Researcher: The target is an acylphosphatase-like domain-containing protein from the Parcubacteria group: MIKSIESTIWGKSLNHKYVLWVYNNATRLELKGIVFFKNDGSIKIIAEGEEKNLLFFIKKLQCGRYFFPIFSQIENFSIVWQTPKHEFENFSISEALE

The starting design is a 79-residue minibinder: SDALEREILRRLAAGDRDIEGIARRLAAIVIRGGYTLAAISQGERLLARMFAAFEDDEEAREILDELEEQLEELRRRAQ

The predicted pose of the binder on its target:
Amino acid sequence: MIKSIESTIWGKSLNHKYVLWVYNNATRLELKGIVFFKNDGSIKIIAEGEEKNLLFFIKKLQCGRYFFPIFSQIENFSIVWQTPKHEFENFSISEALE
Amino acid sequence: SDALEREILRRLAAGDRDIEGIARRLAAIVIRGGYTLAAISQGERLLARMFAAFEDDEEAREILDELEEQLEELRRRAQ
Repeated sequence: MIKSIESTIWGKSLNHKYVLWVYNNATRLELKGIVFFKNDGSIKIIAEGEEKNLLFFIKKLQCGRYFFPIFSQIENFSIVWQTPKHEFENFSISEALE
Repeated sequence: SDALEREILRRLAAGDRDIEGIARRLAAIVIRGGYTLAAISQGERLLARMFAAFEDDEEAREILDELEEQLEELRRRAQ
């Protein structure tokens, strides 16, 4: 069953490498949607796809890309489940918003 | 850290495909070793074995590439 999430991620180590990591994970999980920086430095994600793949994606987002706690960690994380709008053809990175 | 290393090697020899679990065990060796150059070097040697064990798994290789990058950064900070 196709589902949709909207996520906002806050943290000290959020950079373009993290955004690329999000993009790569979403693409491999066959998700459609978008990731971008908001003006306040947080990252916004909208993702649509099979529920199982979304749940796995959420788990990866919560753990973050870092294996070592000495690096910066995610400070805050939100997930909102929503009705899929089927507005995306792929998963992309946007630079339209900071 | 000898026990964690033996566990990693045993799982690799058994064909265990839980790449994230094994990678977290490798990270634990470095963390428990206090991020010393010796602990980092131990992690790097184990990583080489993991690359060999998962050479046929492109998705696992991405996880290993990320772990490698982070170990390189730890080494830079330790010097």

Where do they meet?

Modeller: Binder helices 2 and 4 cradle an aromatic-rich target loop running from R65 to F71, with salt bridges to target K17, K60 and R65. Every structure here, and every gain, loss or tie, is computed rather than measured. Each mutant is compared with the parent, the best design so far.

Researcher: Binder I63, in helix 4, rests against target F67. What does I63V do to binding?

Modeller: Predicted binding is essentially unaltered, so the parent stays. The smaller valine still reaches F67.

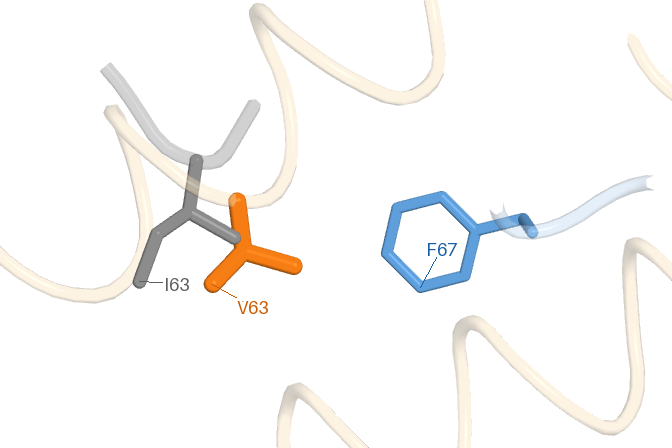
I63V beside target F67, with the old side chain gray, the new one orange and target residues blue. These views use one predicted model apiece and draw its polar contacts as dashes; the text counts only contacts that most of the models share.

Researcher: Binder A23 touches target F67, while binder Q70 hydrogen-bonds to the loop's backbone amid its rings. Which way would A23Y+Q70I move binding?

Modeller: Downward, by prediction, and no reliable pose emerges. Isoleucine cannot make those hydrogen bonds and tyrosine may crowd the loop, so either could be responsible.

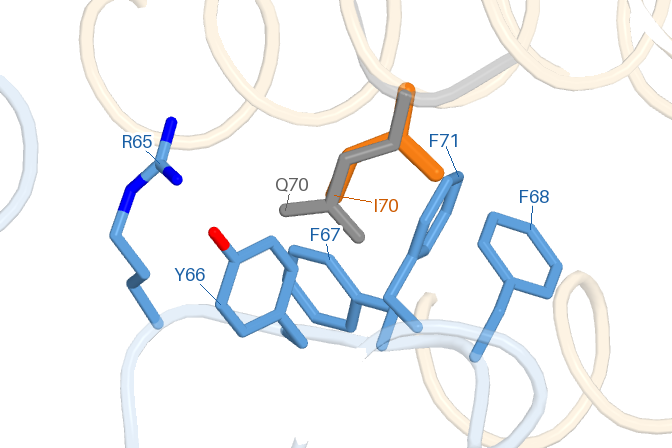
Q70I laid onto the parent's pose, with target R65, Y66, F67, F68 and F71.

Researcher: In helix 4, E59 grazes target R28, and E66 pairs with target R65. Would E59F+E66D bind better or worse?

Modeller: Better, as modelled, and it becomes the parent. Binder F59 lies against target N24 and R28, while D66 bridges to target K17 and R65. Added burial or charge pairing could explain the gain.

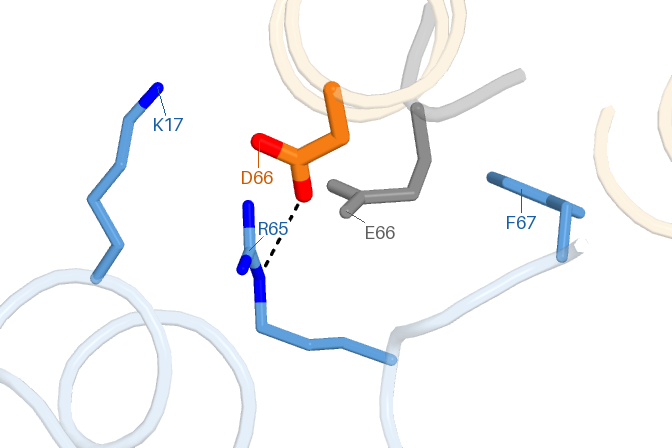
E66D with target K17, R65 and F67.

Researcher: Binder E58 has no lasting target contact. Is E58D expected to enhance or reduce affinity?

Modeller: Neither is expected, and it is not kept. D58 also makes no steady contact. Elsewhere, binder E69 gains a salt bridge to target R65, and binder F59 leaves target N24.

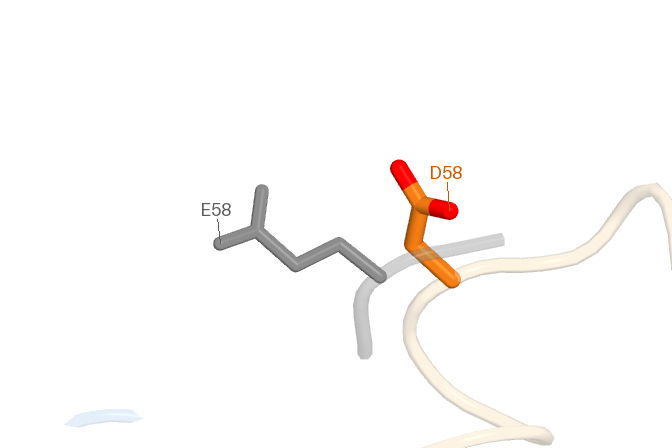
E58D, with no target residue close enough to draw.

Researcher: Binder I63 touches target F67, and binder L74 touches target F68 and F71. Does I63Y+L74F make the association less stable?

Modeller: Yes, it is predicted to be less stable, with no dependable placement of the binder. One or both rings may be too bulky against the loop.

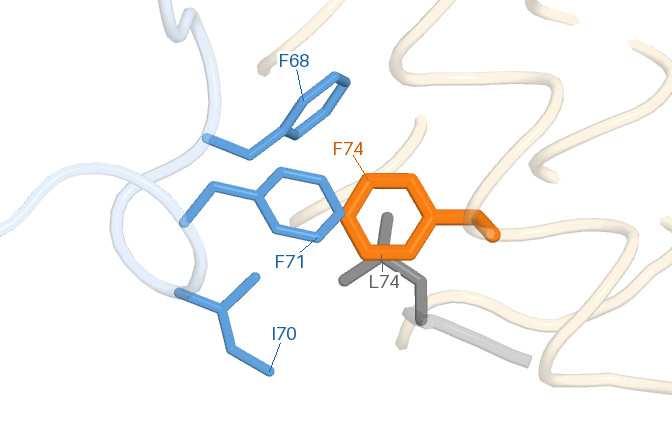
L74F with target F68, I70 and F71.

Researcher: Binder A27 nestles against target F67 and F68, and binder E62 hydrogen-bonds to target N24. What follows from A27M+E62N?

Modeller: Reduced binding is predicted, and the pose is uncertain. Methionine may overfill alanine's space, though losing the charge at 62 could also matter.

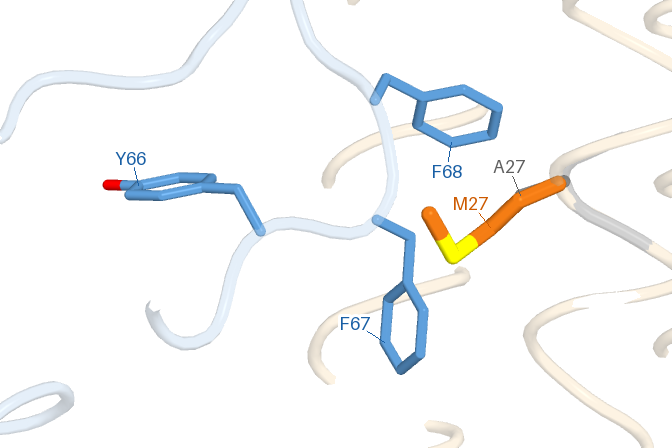
A27M laid onto the parent's pose, with target Y66, F67 and F68.

Researcher: R32, in binder helix 2, holds no steady contact with the target. Where would R32E move binding, if anywhere?

Modeller: Computed binding stays put, as does the parent. Glutamate finds no partner either, which probably explains why the charge reversal is tolerated.

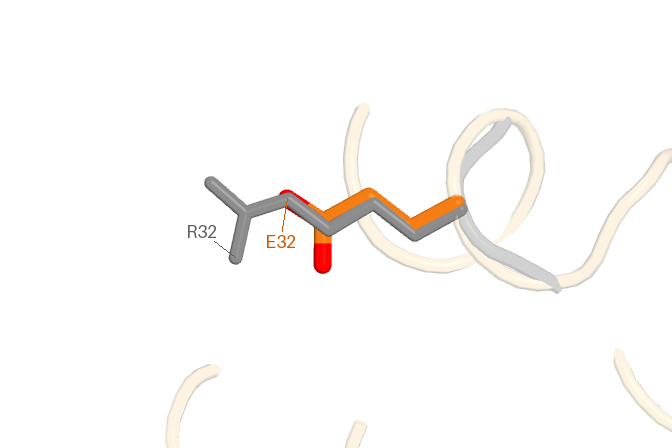
R32E, with the parent laid onto the new pose and no target residue nearby.

Researcher: In helix 2, E20 pairs with target K60, A23 and R24 touch target F67, and R24 hydrogen-bonds to target Y66's backbone. How would E20L+A23V+R24Y compare?

Modeller: It is predicted to bind better and becomes the parent. L20 meets target C63, while V23 and Y24 touch F67. Binder F59 shifts from target N24 and R28 onto F56, K59 and K60, and binder E62 loses its hydrogen bond. This repacking may help, but no single substitution can be credited.

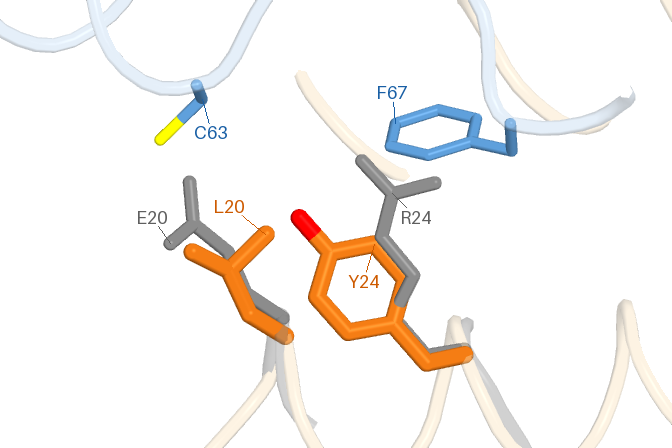
R24Y and E20L with target C63 and F67, the parent laid onto the new pose.

Researcher: Binder D66 now hydrogen-bonds to target W21 and pairs with target K60, while binder E73 and R77 flank target F71. Should D66M+E73V+R77Y enhance or reduce affinity?

Modeller: It is expected to reduce it sharply, leaving no trustworthy pose. Losing aspartate's polar bonds is a plausible cause, though the changes around F71 may contribute.

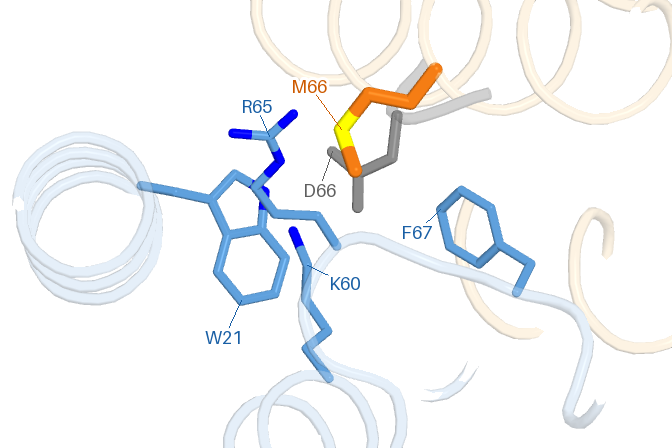
D66M with target W21, K60, R65 and F67.

Researcher: Binder I63 now touches target C63 as well as F67. Does I63V destabilize this complex?

Modeller: No, the modelled association becomes more stable, and V63 is carried forward. It keeps both contacts. Since the same substitution is neutral in the starting design, the smaller side chain perhaps suits the rearranged interface.

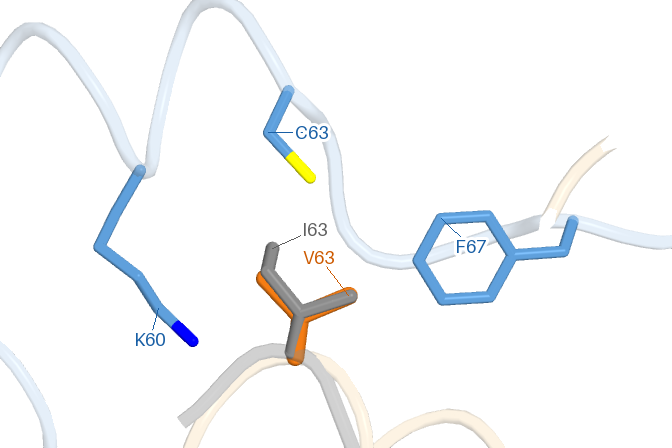
I63V with target K60, C63 and F67.

Researcher: Binder L20 touches target C63, binder E69 pairs with target R65, and binder E73 lies against target F71. What is the consequence of L20A+E69A+E73Y?

Modeller: Greatly reduced binding is predicted. Y73 still meets F71, but both alanines lose contact, and binder D66 lets go of target W21 and K60. The cost probably reflects several of these losses.

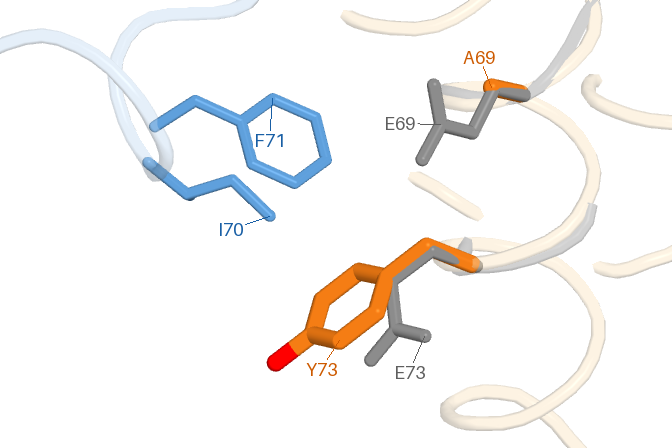
E73Y and E69A with target I70 and F71, the parent laid onto the new pose.

Researcher: Binder Y24 leans on target F67. In which direction would Y24R move binding?

Modeller: Upward, in the prediction, so the parent takes back its original arginine. R24 makes no persistent target contact, so the contacts do not explain the gain. A successful group of substitutions can evidently include one worth undoing.

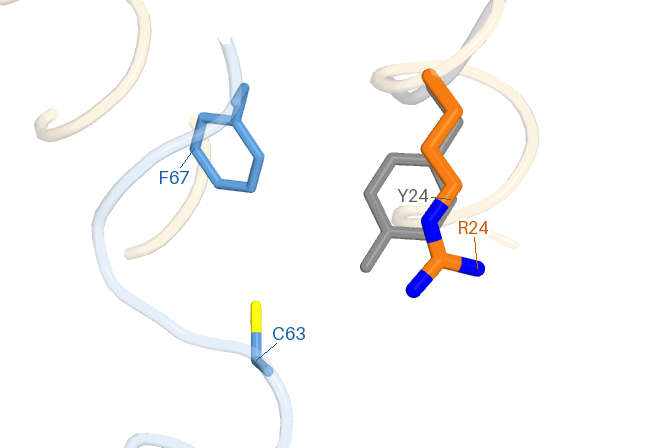
Y24R with target C63 and F67.

Researcher: Binder V63 touches target C63 and F67, and binder D66 engages target W21 and K60. Would V63I+D66E bind better or worse?

Modeller: Far worse, as computed. I63 keeps the same partners. E66 retains the hydrogen bond to W21 but stops packing against it, and trades K60 for target R65. Binder E62 also loses its packing against K60. Larger side chains may fit this patch poorly.

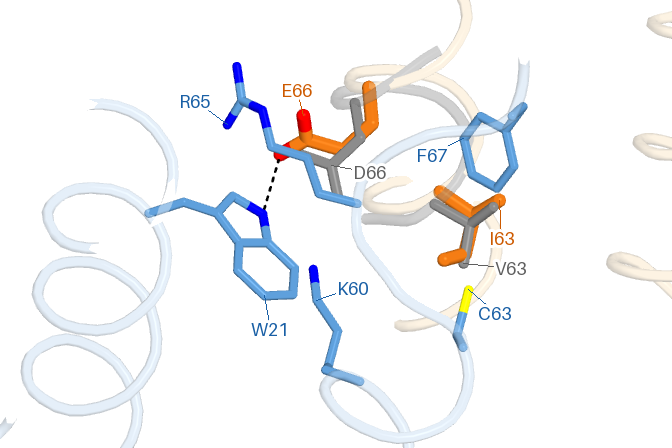
D66E and V63I with target W21, K60, C63, R65 and F67.

Researcher: Binder E58 now lies against target F56. Is E58F expected to raise or lower affinity?

Modeller: It is expected to lower it. F58 still touches F56, but binder D66 loses its packing against target W21. The ring may nudge helix 4 out of its preferred fit.

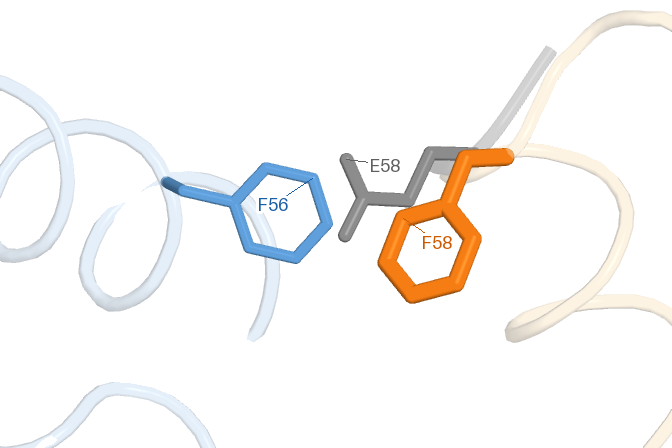
E58F with target F56.

Researcher: Binder L20 touches target C63, and F51 in helix 3 has no steady target partner. Binder E62 pairs with target R28 and K60 and rests against F56. Does L20E+F51R+E62D make the association less stable?

Modeller: No, predicted stability rises, and this becomes the parent. E20 and D62 keep those partners, and R51 stays out of contact. Binder F59 loses target C63, and binder Q70 loses target Y66. The contacts offer no clear reason for the gain.

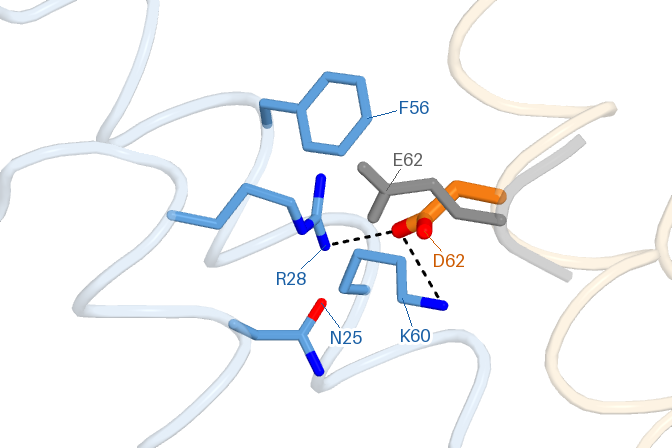
E62D with target N25, R28, F56 and K60.

Researcher: Binder L67, in helix 4, sits against target F67 and F68. What does L67F do?

Modeller: Predicted binding is much reduced. The new ring meets the same residues, while binder Q70 and L74 gain target Y66 and I70, respectively. The extra bulk may strain the fit despite the added contacts.

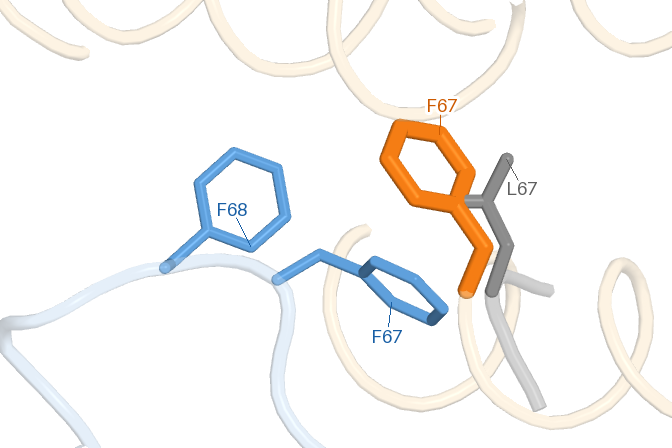
Binder L67F with target F67 and F68.

Researcher: Binder F59 lies across target F56, K59 and K60. Which way would F59E move binding?

Modeller: Steeply downward, by prediction. E59 touches only target R28. Binder Q70 regains target Y66, but binder E20, E58 and D62 lose their packing against target C63, F56 and K60, respectively. This lone substitution suggests that the ring anchors its neighbourhood.

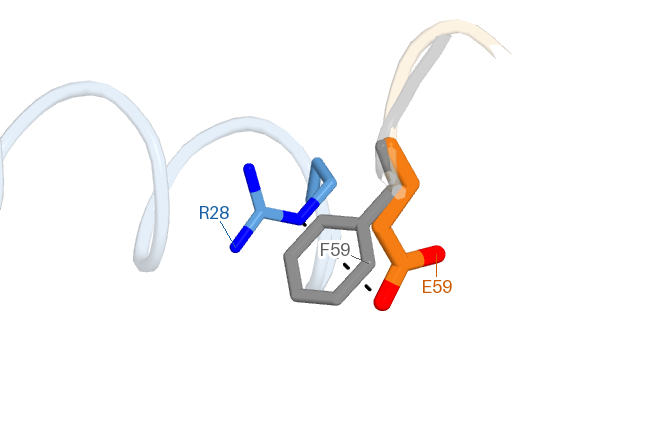
F59E with target R28, the parent laid onto the new pose.

Researcher: Which design comes out best overall?

Modeller: The one carrying A23V+F51R+E59F+E62D+I63V+E66D, predicted to bind far better than the start, with a confidently modelled interface: SDALEREILRRLAAGDRDIEGIVRRLAAIVIRGGYTLAAISQGERLLARMRAAFEDDEFARDVLDDLEEQLEELRRRAQ

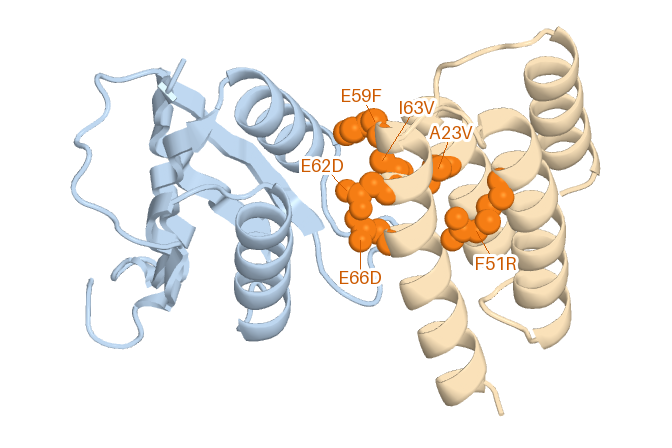
The final complex, with the target pale blue, the binder pale orange and side chains that differ from the start as orange spheres.

Researcher: What does this target want from a binder?

Modeller: Around target F67 and F68, the predictions favor an aliphatic cradle: binder V23, A27, V30, I31, V63, L67, L71 and L74. Binder Q70 hydrogen-bonds to the loop's backbone, while Y35, E73 and R77 cover its far end.

Against the target's helices, they favor phenylalanine at binder 59 and short acids nearby, with D62 pairing with target R28 and K60, and D66 engaging target W21 and K60. Binder E69 supplies an acid for target R65. Single substitutions support F59, V63, L67, R24 and E58, whereas the case for the aspartates rests on combined changes.

The predictions disfavor aromatic rings at binder 24, 58 and 67, and glutamate at 59. With less certainty, they also argue against extra bulk at 27 or 63, and against removing the polar groups at 66, 69 and 70.